User: The target is a ketosteroid isomerase-like protein from Alphaproteobacteria.

Target sequence: MTGKELAEAVFGRVDAMKPEAFAELLTEDGSFTFGNFPAAVGREAAAQAVSDFFAGIDGISHDIQDVWESGDTVIVKLGVTYDRKDGQSITLPCANIWTCRDGKIADYRIYMDVNPVFA

Starting binder: SEIRRRVEELVYLLRGMGPAEMYFAFRAVLTARGVKNRSSEFIADIQELIRLINRAQQDGSEAALEEAVEFVESQSEKLRELVRLAVEELREQQ

Computed backbone of the complex, before any changes:
């Protein structure tokens, strides 16, 4: 599975708002880290973190702009559209950096300024 | 009131945080205290509380703080419990 195919699988599951299906793409001990915040470690914790975030929005959509691979590392450049509960939709730039192991994501990192989603 | 004191302390303990930082701080409190039942209504209440705290910090006025207090008083027991737990947990990080 190429990095691009993996990114399509990841964001297909996230855009469908299926947190357990997303977490299956992580290793059992995989970490999910948003910016400077503490990692959610393990599939259950990662699924919970994603599920909690979904509870505060009406929809999410990822536009995959570029994918790079180097060894076990995948880097994804994204535009992410959030449908806020107040009826507004906003699109923000985002990067993901993943370290993969055995065809799964062992370290999932998100880099973006998400403050406008909470404002 | 006790709720007012807790909200005042919470505003102080969250000083210097942007809204996203506040969101993740509340998430960490929920995780640390084993709170698992997180309905979309409860998450929306957390997001509204963050908005009100952010305004209270920006304004510095008694009116902005009172709005946050009134929201916590009127909204739900689960939100009032979160405020109590957050004060306790965030104090330990000072």
């Amino acid at each position: 599975m190429t990095g691009k195919e993996l990114a399509e699988a990841v964001f297909g599951r996230v855009d469908a708002m299926k947190p357990e299906a997303f977490a299956e793409l992580l290793t059992e001990d995989g970490s999910f880290t948003f910016g400077n915040f503490p990692a959610a470690v393990g599939r259950e914790a990662a699924a919970q973190a994603v599920s909690d975030f979904f509870a505060g929005i009406d929809g999410i959509s990822h536009d995959i702009q570029d994918v790079w691979e180097s060894g076990d590392t995948v880097i994804v450049k994204l535009g992410v559209t959030y449908d806020r509960k107040d009826g507004q939709s906003i699109t923000l730039p985002c990067a993901n950096i993943w370290t993969c192991r055995d065809g799964k994501i062992a370290d999932y990192r998100i880099y973006m300024d998400v403050n406008p989603v909470f404002a | 009131s006790e709720i007012r004191r807790r909200v005042e302390e919470l505003v102080y303990l969250l000083r210097g945080m942007g809204p996203a930082e506040m969101y993740f701080a509340f998430r960490a409190v929920l995780t640390a205290r084993g709170v698992k039942n997180r309905s979309s209504e409860f998450i929306a209440d957390i997001q509204e509380l963050i908005r009100l705290i952010n305004r209270a910090q920006q304004d510095g006025s008694e009116a902005a703080l009172e709005e946050a207090v009134e929201f916590v008083e009127s909204q739900s027991e689960k939100l009032r419990e979160l405020v109590r737990l957050a004060v306790e947990e965030l104090r330990e990080q000072q």

All structures here, and the binding outcomes drawn from them, are computed rather than measured.

What does S39R do to the binder?

Advisor: S39 sits in a loop, with no lasting target contact. With arginine, the modelled interaction gets weaker and the binder's placement becomes uncertain. The contacts don't explain why. The starting design remains the reference.

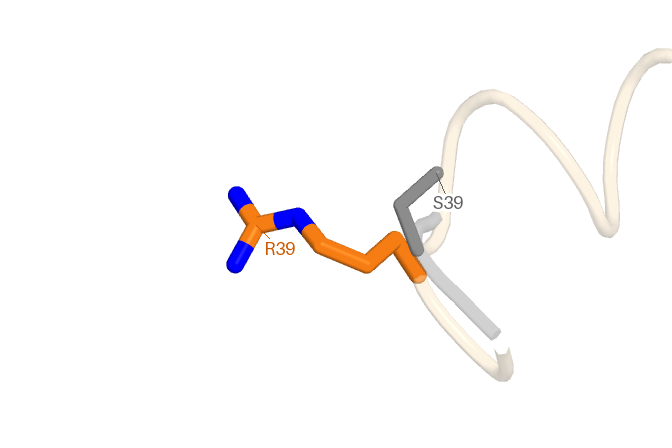
S39R overlaid on the reference pose, with the old side chain gray and the new orange; target residues, blue elsewhere, are too distant to appear. Here and below, any dashes link polar atoms that lie close in one sampled model; the description keeps to bonds found in a majority of the models.

User: What about A20L, R27G and Q47E together?

Advisor: A20 nestles against the target's V114, N115 and F118, with a backbone hydrogen bond to N115. R27 touches target A49 and forms a salt bridge with D52, while Q47 meets target G56 and F118. The modelled interaction gets much weaker, and no reliable pose emerges. Losing the salt bridge may contribute, but this mutant cannot separate the three changes.

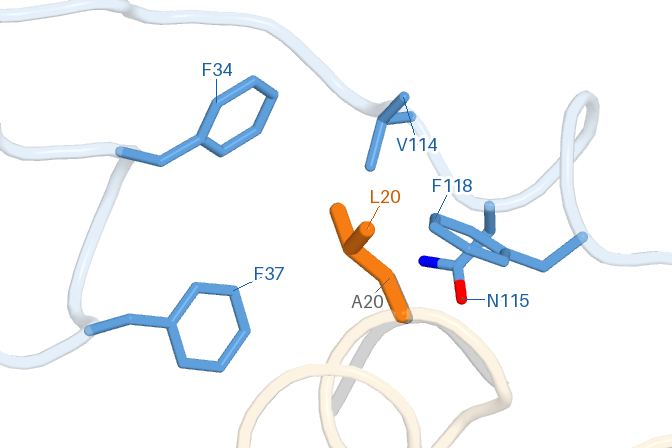
A20L overlaid on the reference pose, near target F37, V114, N115 and F118.

User: And G18P, E21N and Y23D?

Advisor: Loop residue G18 grazes target N115. In helix 2, E21 rests against target F37, and Y23 against F53 and F118. This mutant has a far weaker modelled interaction and no settled placement. Putting a charge where a ring met two phenylalanines is one plausible cause.

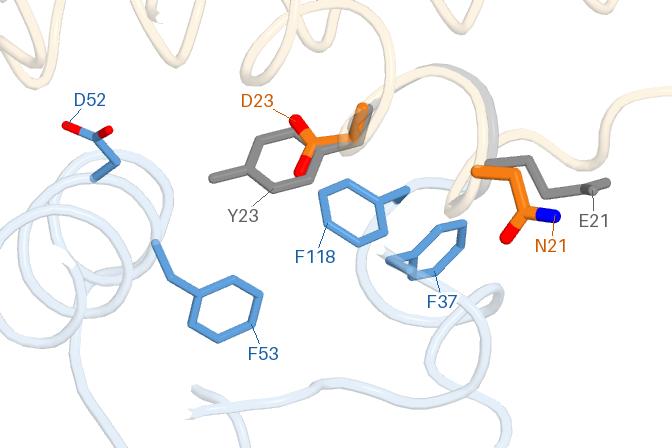
E21N and Y23D overlaid on the reference pose, with target F37, D52, F53 and F118.

User: How does A20T fare?

Advisor: It replaces the alanine beside target V114, N115 and F118. The modelled interaction weakens, leaving the pose in doubt. Branched threonine probably needs more room than this spot offers.

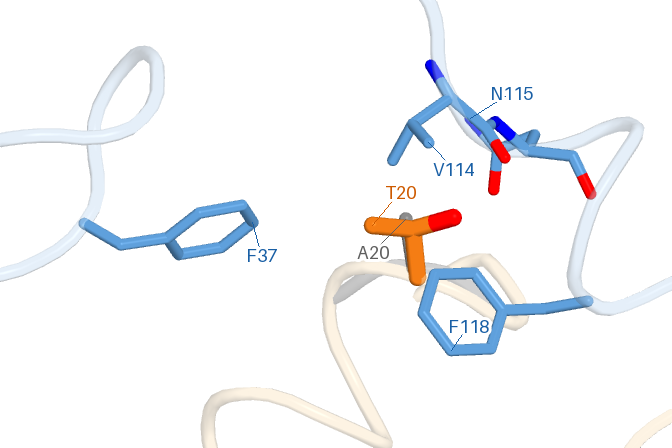
A20T overlaid on the reference pose, beside target F37, V114, N115 and F118.

User: What happens with F24A?

Advisor: F24, in helix 2, lies against the target's F34 and F37. With alanine, the modelled interaction is much weaker and the binder finds no dependable position. A methyl group likely cannot fill the ring's place in this aromatic cluster.

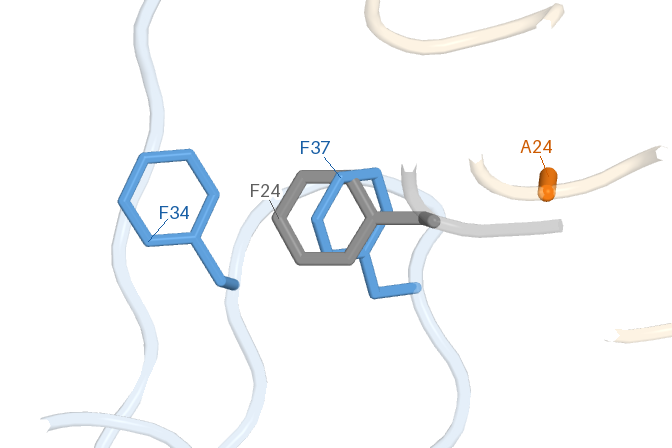
F24A with target F34 and F37.

User: Suppose the changes are P19S, R27Y and R38N.

Advisor: P19 touches target N115 and F118. R27 and loop residue R38 both form salt bridges with target D52, and R27 also meets A49. The modelled interaction weakens sharply, with no trustworthy pose. Removing both partners of D52 could matter, as could losing the proline.

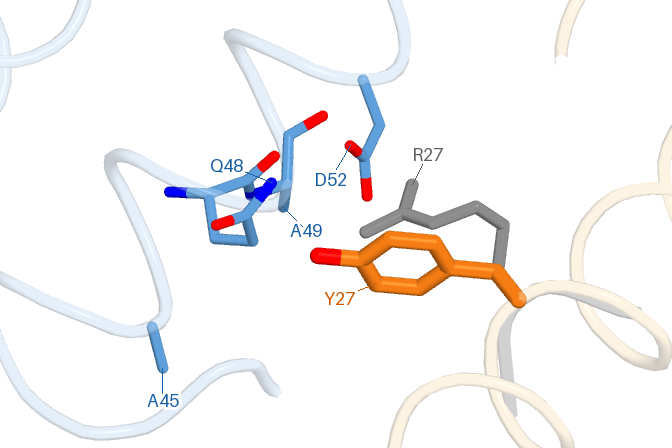
R27Y overlaid on the reference pose, near target A45, Q48, A49 and D52.

User: What about F24M?

Advisor: This again replaces the ring that meets target F34 and F37. The modelled interaction gets weaker, though less so than with alanine. M24 keeps the contact with F37 but loses F34, suggesting that a flexible hydrophobic chain only partly substitutes for the ring.

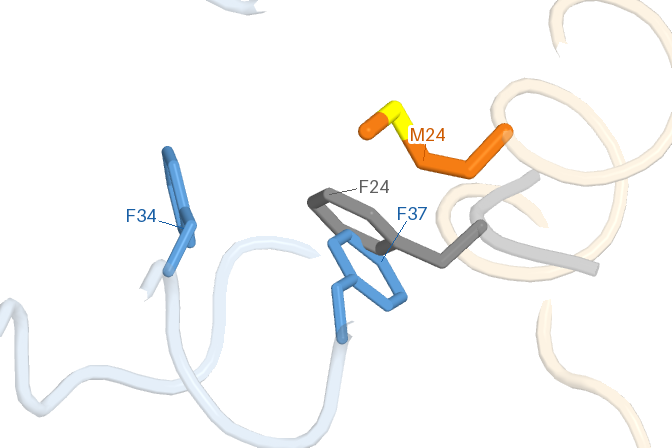
F24M with target F34 and F37.

User: And A20R, R27E and S40G?

Advisor: A20 fits against target V114, N115 and F118, R27 pairs with target D52, and S40, in helix 3, touches target A55. The result is a far weaker modelled interaction and an unresolved pose. Crowding at position 20 and charge repulsion at 27 are both plausible, but neither is isolated.

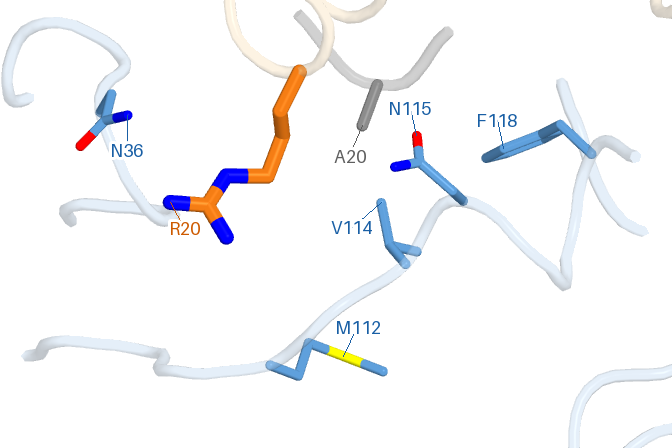
A20R with target N36, M112, V114, N115 and F118.

User: What does A20L do alone?

Advisor: Only the alanine next to target V114, N115 and F118 is replaced. The modelled interaction gets much weaker, and no convincing placement remains. Polar threonine and hydrophobic leucine both lose ground here, so size is the likely problem.

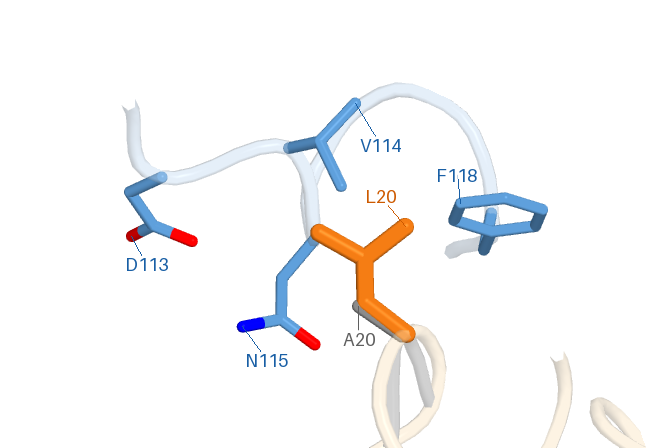
A20L overlaid on the reference pose, beside target D113, V114, N115 and F118.

User: How about Y23Q?

Advisor: Y23 sets its ring against target F53 and F118. Glutamine makes the modelled interaction far weaker and the pose unreliable. A slim polar chain presumably cannot cover those hydrophobic surfaces.

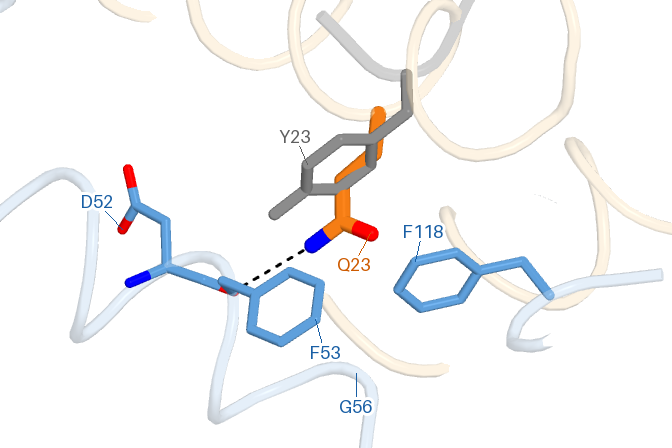
Y23Q with target D52, F53, G56 and F118.

User: And F24Q?

Advisor: F24 is the partner of target F34 and F37. The modelled interaction weakens greatly, with no clear binding position. Glutamine is about as long as methionine but fares worse, which suggests that this site needs hydrophobicity as well as bulk.

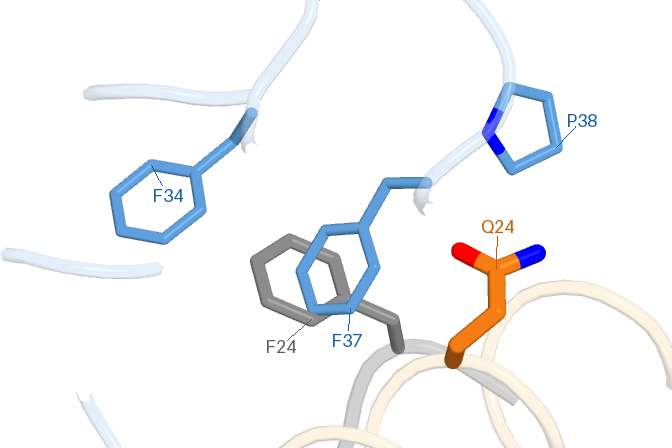
F24Q with target F34, F37 and P38.

User: What happens with Q47V?

Advisor: Q47, in helix 3, touches target G56 and F118. The modelled interaction gets much stronger, and this mutant becomes the reference. V47 lies against target F118 and K85. Binder Y23 now touches G56 and hydrogen-bonds to its backbone, and binder F24 reaches target F53. Binder R38 loses its salt bridge to D52, and I43 its contact with A55. Compact, nonpolar valine probably suits the F118 ring and lets the binder settle differently.

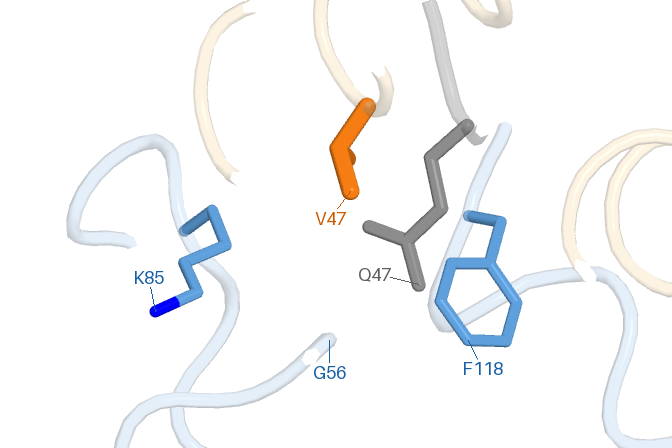
Q47V with target G56, K85 and F118.

User: What about adding R27F, T31R and S39R?

Advisor: In the new reference, R27 forms a salt bridge with target D52, while T31 and S39 make no regular target contact. The modelled interaction strengthens, so all three changes join Q47V in the reference.

F27 rests against target D52 and A55, and R31, one helical turn along, takes over the salt bridge. R39 has no lasting partner. Binder Y23 gains contact with D52 and I43 regains A55, while binder A44 loses target K85. Adding nonpolar contact while keeping the charge pair may explain the gain, but no single change can be credited.

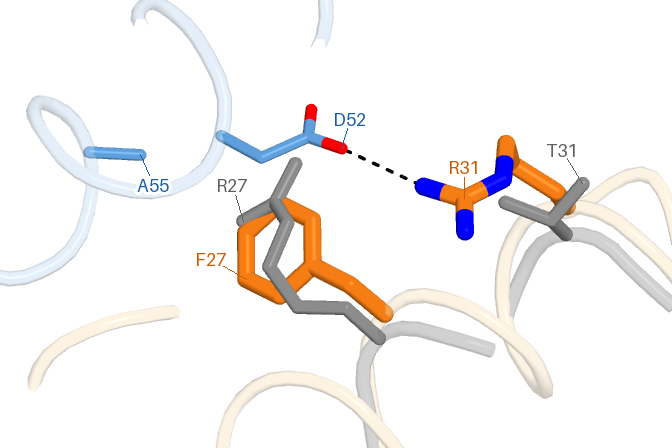
R27F and T31R with target D52 and A55.

User: And F27I?

Advisor: F27 covers target D52 and A55. The modelled interaction is about the same, so the reference keeps phenylalanine. I27 touches only D52, but binder F24 also reaches D52, and binder R51 hydrogen-bonds to the backbone of target A119. These may offset the lost contact, and a ring seems optional here.

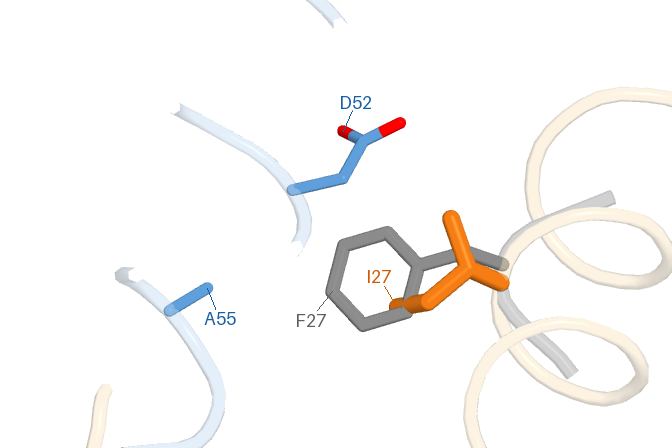
F27I with target D52 and A55.

User: How do E2R, N54H and R80K fare?

Advisor: N54, in helix 3, only brushes target A119, while E2 and R80 have no persistent target contacts. The modelled interaction gets weaker, and the reference stands. None of the new residues holds a contact, so the interface offers little explanation.

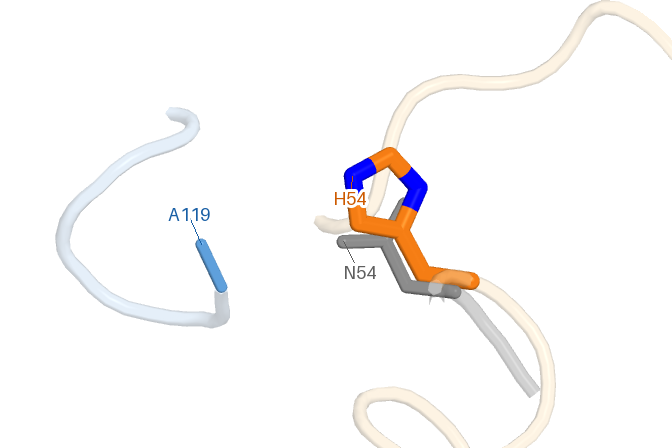
N54H with target A119.

User: What about I50V, N54H and E66Q?

Advisor: I50 lightly touches target F118, N54 skims target A119, and E66 has no steady partner on the target. The modelled interaction is essentially unchanged, and the reference stays. V50 still grazes F118, H54 leans on A119, and Q66 remains out of contact. Binder V47 trades target F118 for G56, and F24 gains target D52, apparently with no net benefit.

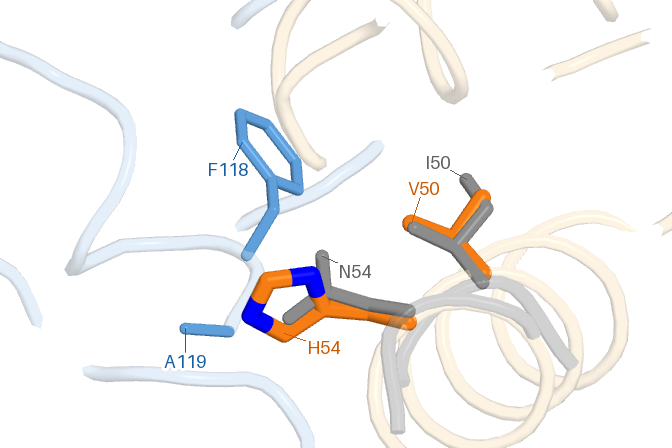
N54H and I50V with target F118 and A119.

User: Which design is best overall, and what does this target want?

Advisor: The best carries R27F, T31R, S39R and Q47V. Its modelled interaction is much stronger than the starting design's, and its interface is predicted with confidence.

Final binder: SEIRRRVEELVYLLRGMGPAEMYFAFFAVLRARGVKNRRSEFIADIVELIRLINRAQQDGSEAALEEAVEFVESQSEKLRELVRLAVEELREQQ

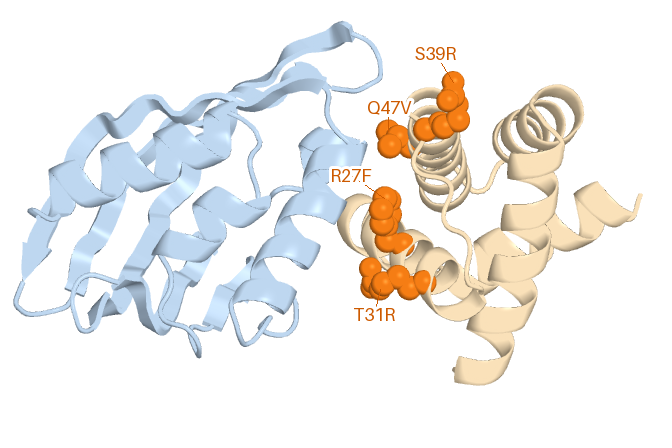
The final complex, with the target pale blue, the binder pale orange and changed side chains as orange spheres.

The predictions favor a binder whose helices 2 and 3 cover the target's F37, F53 and F118. Position 20 should stay small, like alanine, with its backbone hydrogen-bonded to target N115 and P19 alongside. Positions 23 and 24 do best with aromatic rings: Y23 meets target F118 and hydrogen-bonds to the backbones of D52 and G56, while F24 meets target F37 and F53. At 47, compact valine is preferred to glutamine beside target F118 and K85.

Near target D52, the predictions favor a hydrophobic residue at 27 together with arginine at 31, though that pairing appears only alongside S39R, which has no demonstrated benefit of its own. They argue against larger residues at 20, glutamine at 23, and small or polar residues at 24.